Scientist: Which surface of Caenorhabditis elegans profilin-1 does this nanobody cover? Both chains are numbered sequentially, with no antibody numbering scheme.

The target is: MSGWNAYIDTMTAAAPSIKRCAIVGAADGSVWARTEADNVFKASEEELKTFVALFNDVTQVPAKGADIEGVHYVVPRTEESLIFGKKENTGFFAVKTKSAVLIAVYEGPNEVAAQVRKAVESMQTYLNNAGY

The starting nanobody is: QVQLQESGGGLVQPGGSLRLSCAASGFTFSTYDMYWVRQAPEKGLEWVSTISYSGSNTYYKDSVKGRFTVSRDNAKNTLYLQMNSLKPEDAAQYYCAKDYDIFTGYSSYFDYRGQGTQVTVSS

A model of the two together, with the target as the first chain:
Amino acid sequence: MSGWNAYIDTMTAAAPSIKRCAIVGAADGSVWARTEADNVFKASEEELKTFVALFNDVTQVPAKGADIEGVHYVVPRTEESLIFGKKENTGFFAVKTKSAVLIAVYEGPNEVAAQVRKAVESMQTYLNNAGY
Amino acid sequence: QVQLQESGGGLVQPGGSLRLSCAASGFTFSTYDMYWVRQAPEKGLEWVSTISYSGSNTYYKDSVKGRFTVSRDNAKNTLYLQMNSLKPEDAAQYYCAKDYDIFTGYSSYFDYRGQGTQVTVSS
């Protein structure tokens, strides 16, 4: 039914240290798909609306940090369409496409973070090329 | 220098079993997710299985679920693939990789591509 669930499955298989992830609408943070069941992605609609708005000016995000699932992350780095958040041995990568924001929360060392980033950026490229 | 050495392939009859090994050196194996991929004659590289750095999460291509089991021993820097109930369509050269992009089929080891290990299934 929702083809978007297949993209969730592909990202988690590509970077197996992703604990939770979601694809949300870039305009309003509405959830298109997310990890479910034992690993449900639990961000509220209001939190996601605030989160996706960070992409309106990513240069301001390092000074403020970012909140996802009620957790505050330090944001040591952003790029035009990417936000990296870090808290202890966990973190997130979020990337923006034409229509969506992909959010992946992970746990593990920096080498794992690199694989998570690669997975979300590959999906970002795929969705942009498909018109999303 | 990163090195991955596959072994354990061979000739089996349909329904048979093989256990592949991948010896890793030149990097901190225990901090990398690892991948099994395969290539049949005249076909592209195909993802088979993924295992997280700690071994706690595993993923499989649908056609091998329930038949293949990926595992790792971080103390021995070794990745394994237990293949049961082998079918003719599983015949391929099998490779391990430390950074494979499922979306594009790209791996930094694609240019480093060693011998791999051949799995042949024939009646």

Colleague: It covers two helical stretches and their neighboring loops, roughly target Thr10 to Ser17 and Gly108 to Tyr126. The binder's Asp33, Thr50, Ser52, Asn57 and Tyr59 gather around target Pro16, while CDR3 reaches both helices. Every structure and binding effect here is computed, a model's judgment of the interface rather than a measurement.

Scientist: What happens with Ser54→Thr in CDR2, together with Phe103→Leu, Ser107→Phe, Ser108→Gly and Tyr109→Glu in CDR3?

Colleague: This variant is predicted to strengthen binding and becomes the working design. Of the replaced positions, only 103 touches the target steadily. Leucine lies against target Thr10, Ser122 and Met123 just as phenylalanine does, so this patch seems not to need an aromatic ring. Binder Tyr35 also gains packing against target Ala14, but no single replacement can take the credit.

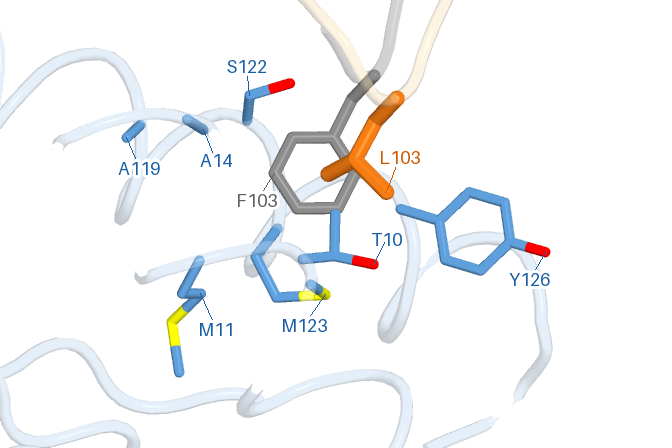
Phe103→Leu, with the old side chain gray, the new one orange, and target residues including Thr10, Ser122 and Met123 blue. In every panel, a dashed line is a polar contact in that particular model; some don't hold up in repeat predictions, and the text doesn't count them.

Scientist: What about Asp33→Glu in CDR1 with Ile102→Trp in CDR3?

Colleague: The calculation strongly disfavors the pair, so it is dropped. In the working design, Asp33 hydrogen-bonds to target Ser17, rests against Pro16 and Gln115, and makes a backbone hydrogen bond to Gln115. Binder Ile102 covers target Ala13 and Ala14. The variant cannot be placed reliably. Both new side chains are larger and may crowd a close fit, though either could be responsible.

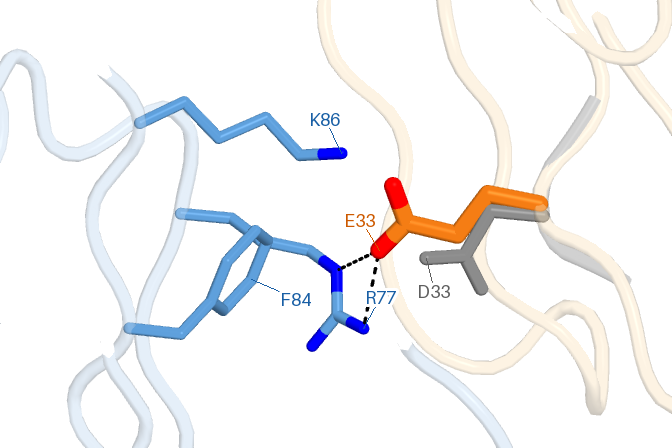
Asp33→Glu, with the old binder laid onto the new pose and target Arg77, Phe84 and Lys86 drawn.

Scientist: How do Thr54→Ser, Tyr106→Ser and Tyr112→Val fare?

Colleague: They are probably disfavored by the calculation, and the working design stays. Position 54 in CDR2 and the two CDR3 positions have no lasting target contact before or after, so the contacts leave this unexplained.

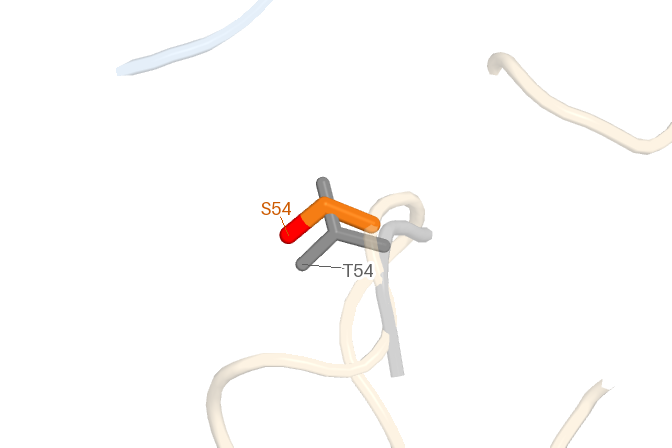
Thr54→Ser, with no target residue close enough to draw.

Scientist: And Thr54→Ser with Tyr106→Lys?

Colleague: That probably weakens predicted binding and is not kept. Neither original residue holds onto the target, yet with a positive charge replacing the ring at 106, the binder's placement becomes uncertain. No particular contact accounts for that.

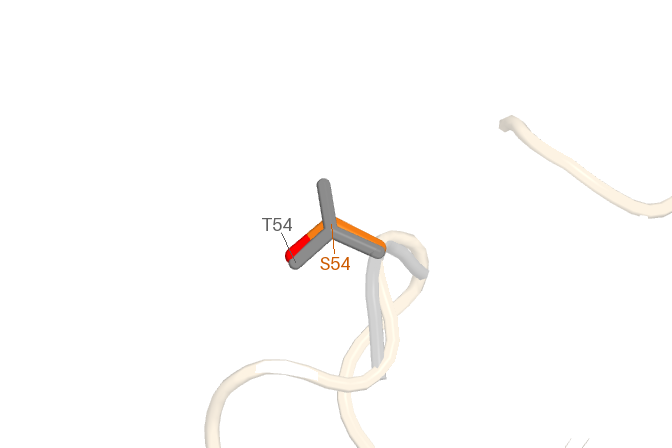
Thr54→Ser, with the old binder laid onto the new pose and no target residue near enough to show.

Scientist: Suppose Thr54→Ser comes with Gly105→Asp and Tyr106→Ser in CDR3.

Colleague: Predicted binding is about the same, so the working design is retained. None of these positions engages the target steadily in either form. In this combination, the loop appears to tolerate losing a flexible glycine and an aromatic ring while gaining a charge.

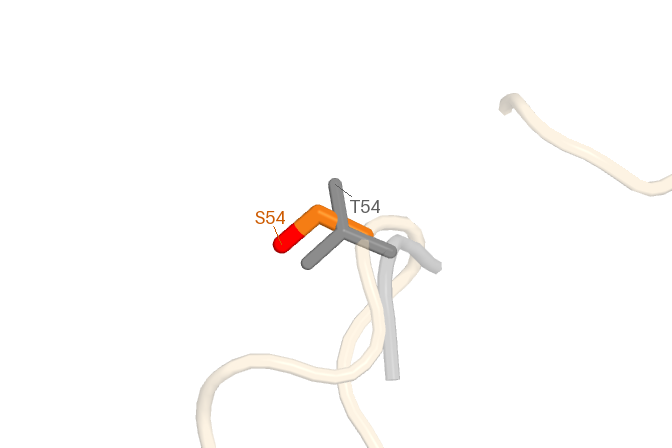
The Thr54→Ser site, with no target residue in drawing range.

Scientist: What does Thr54→Ser do alongside Phe107→Tyr?

Colleague: This variant is predicted to weaken binding greatly and is set aside. Neither Thr54 nor Phe107 has a steady target partner, and the variant has no dependable bound arrangement. Since Ser54 also appears in a neutral variant, suspicion falls on the added hydroxyl at 107. It might disturb the CDR3 loop, but the contacts cannot show that.

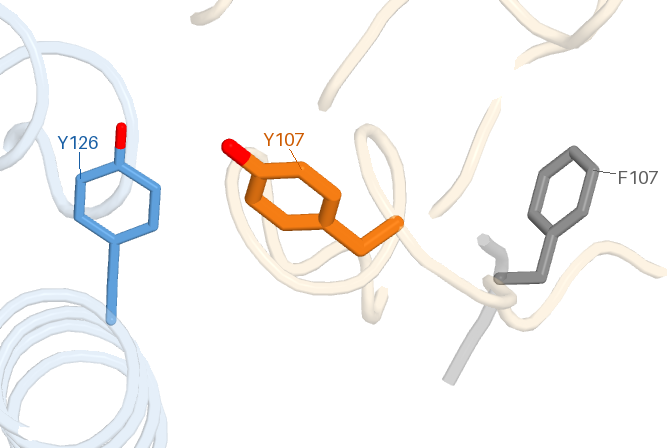
Phe107→Tyr, with the old binder laid onto the new pose and target Tyr126 drawn.

Scientist: How about Thr54→Ser, Tyr106→Ser and Glu109→Ala?

Colleague: The calculation favors this set, and all three replacements enter the working design. None makes or breaks a steady target contact. Trimming the charged glutamate in CDR3 distinguishes it from the earlier variants with both serines, but those carry other replacements too. An indirect effect on the loop is only a guess.

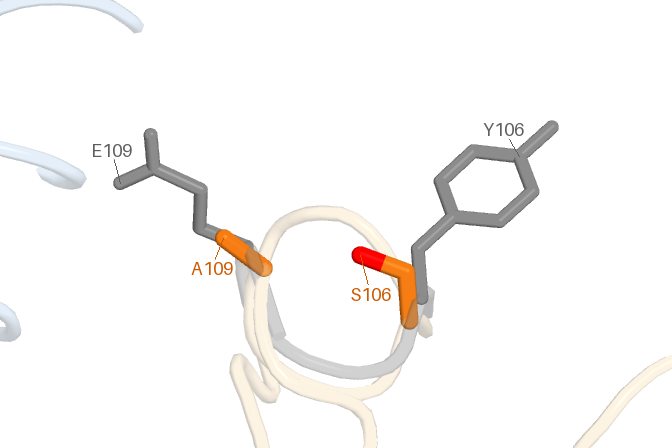
Glu109→Ala and Tyr106→Ser, with no target residue close enough to draw.

Scientist: What follows from Asp101→Gln with Ala109→Glu, both in CDR3?

Colleague: Binding is predicted to weaken, so neither is adopted. Asp101 hydrogen-bonds to target Ser122, whereas glutamine only grazes Lys118, and position 109 stays uninvolved. Binder Tyr100 picks up contacts with target Ala14, Lys118 and Ala119. However, binder Tyr53, Ile102 and Leu103 lose their packing against target Ser17, Ala13 and Thr10, respectively. The short aspartate may help seat the loop, although this pair does not isolate its role.

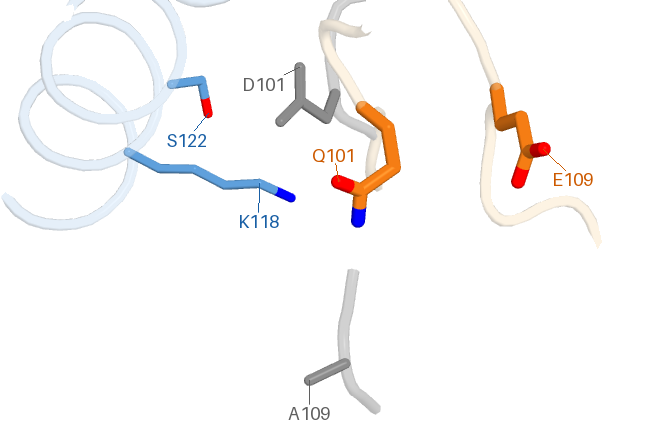
Asp101→Gln and Ala109→Glu, with target Lys118 and Ser122.

Scientist: And the combination of Asp101→Ser, Ile102→Pro and Ala109→Glu?

Colleague: It is heavily disfavored by the calculation and goes no further. It removes both the carboxylate that bonds to target Ser122 and the branched side chain covering Ala13 and Ala14, and no trustworthy pose emerges. Proline also restricts the backbone, which could reshape the loop where it meets the helices.

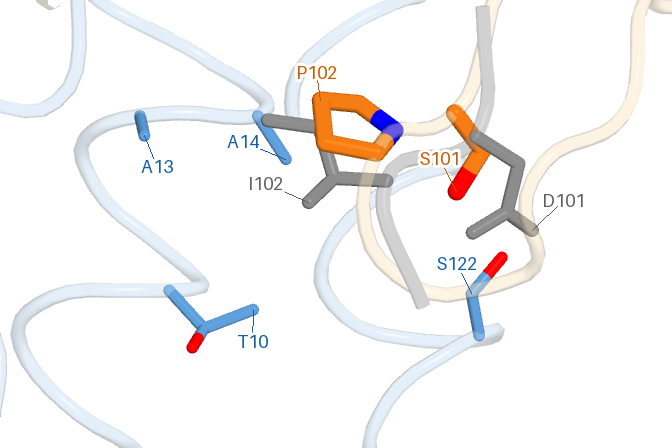
Ile102→Pro and Asp101→Ser, with target Thr10, Ala13, Ala14 and Ser122.

Scientist: What does Ala109→Trp do alone?

Colleague: It is predicted to weaken binding, so alanine stays. Alanine has no steady target contact, and tryptophan merely brushes target Lys118, while binder Leu103 loses its packing against target Tyr126. The large ring seems to disturb nearby packing without finding a useful surface of its own.

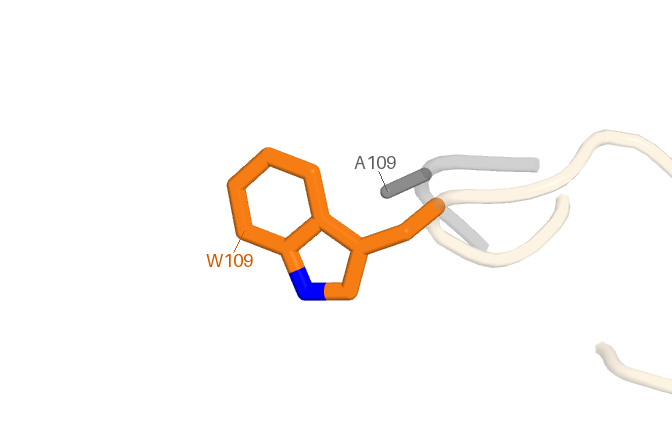
Ala109→Trp, with no target residue drawn.

Scientist: What about Ala109→Glu with Asp111→Ala?

Colleague: The calculation is essentially indifferent, and the working design stands. Neither CDR3 position has a persistent target contact before or after. The pair moves a negative charge along the loop without changing the net charge, though the contacts cannot say whether that matters.

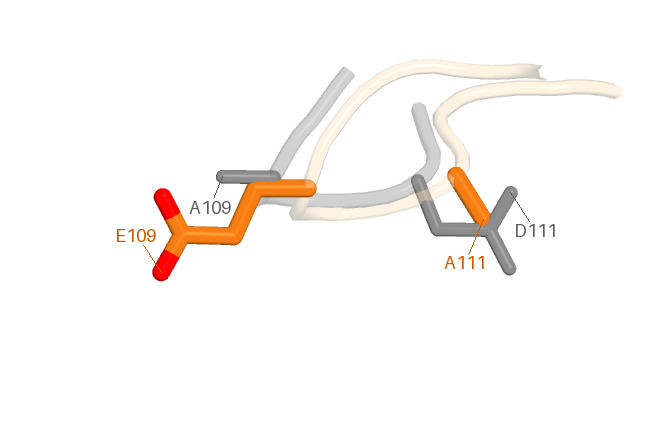
Ala109→Glu and Asp111→Ala, with no target residue near enough to show.

Scientist: And Ala109→Glu with Tyr112→His?

Colleague: Predicted binding is probably weaker, so the pair is left out. Histidine puts a smaller, more polar ring at the end of CDR3, but neither position touches the target consistently in either design. The contacts offer no explanation.

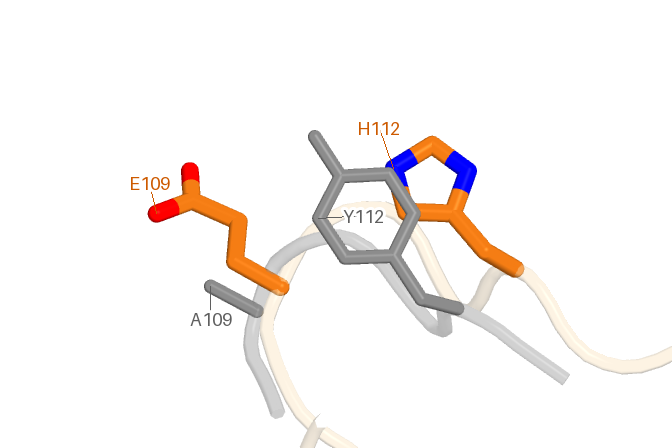
Ala109→Glu and Tyr112→His, with no target residue in drawing range.

Scientist: How do Asp99→Trp, Ser106→Tyr and Ala109→Glu fare in CDR3?

Colleague: They are predicted to strengthen binding greatly, and all three join the working design. Asp99 forms a salt bridge with target Lys118. Tryptophan gives that up and lies across Gln115, Lys118 and Ala119 on the target helix. Positions 106 and 109 still lack steady contacts, and binder Thr50 loses its packing against target Ala13.

An exposed salt bridge often contributes little because water competes for both charges, whereas a broad ring can bury an alanine and the carbon stretches of glutamine and lysine. That makes Trp99 the plausible source of the gain, though no variant tests it alone.

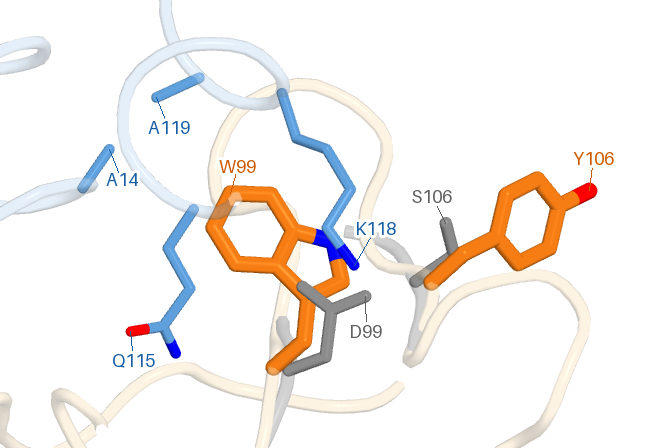
Asp99→Trp and Ser106→Tyr, with target Ala14, Gln115, Lys118 and Ala119.

Scientist: What happens with Asp33→Met in CDR1?

Colleague: It is strongly disfavored by the calculation, so aspartate remains. Methionine keeps the backbone hydrogen bond to target Gln115 and touches Ala15, Pro16, Ser17 and Gln115, but the hydrogen bond to Ser17 disappears. Binder Trp99 also trades target Ala119 for Ala114, and binder Ile102 trades target Ala13 for Thr10. Broader nonpolar contact apparently cannot replace a short, well-placed polar group. That fits the earlier variant containing Glu33, which keeps the charge but adds length.

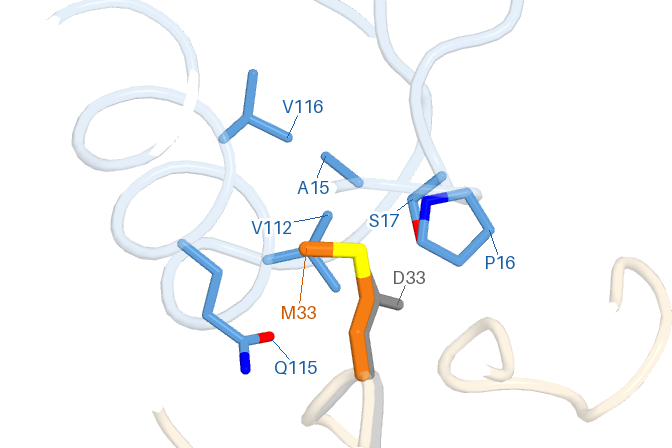
Asp33→Met, with target residues including Ala15, Pro16, Ser17 and Gln115.

Scientist: And Thr104→Ser in CDR3?

Colleague: Predicted binding hardly changes, and threonine is kept. Its glancing contact with target Ser122 vanishes with the methyl group, and binder Leu103 also stops packing against Ser122. Those particular contacts seem to contribute little.

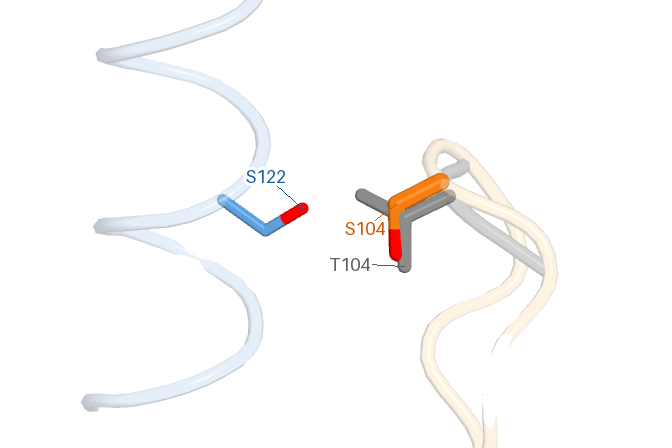
Thr104→Ser, with target Ser122.

Scientist: Which design comes out best overall?

Colleague: It is the variant that introduces Trp99, which is predicted to bind far more strongly than the starting nanobody. Its net replacements are Asp99→Trp, Phe103→Leu, Ser107→Phe, Ser108→Gly and Tyr109→Glu, and its interface is modelled with confidence.

Its sequence is: QVQLQESGGGLVQPGGSLRLSCAASGFTFSTYDMYWVRQAPEKGLEWVSTISYSGSNTYYKDSVKGRFTVSRDNAKNTLYLQMNSLKPEDAAQYYCAKWYDILTGYFGEFDYRGQGTQVTVSS

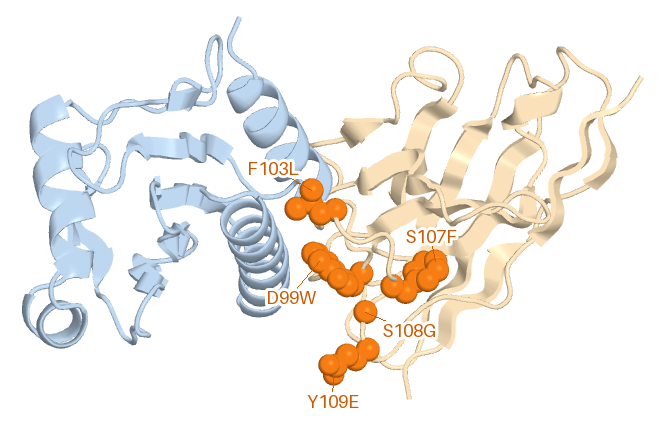
The whole final complex, with the target pale blue, the binder pale orange, and side chains that differ from the start as orange spheres.

Scientist: So what does this target want from a binder?

Colleague: Around target Pro16 and Ser17, the predictions favor a short hydrogen-bonding aspartate at binder position 33. Binder Tyr35, Thr50 and Asn57 bond to the nearby target backbone, and Tyr53 and Tyr59 add packing, although no variant probes them. Along the helices, the favored design has a broad aromatic ring at 99, an aspartate at 101 reaching target Ser122, and branched nonpolar side chains at 102 and 103. Much of that evidence comes from combined replacements.

The predictions argue against methionine at 33 and tryptophan at 109. With less certainty about the individual culprit, they also discourage glutamate at 33, loss of Asp101, tryptophan or proline at 102, and tyrosine at 107. They favor close nonpolar cover on the helices, with the short hydrogen-bonding side chains beside target Ser17 and Ser122 left in place.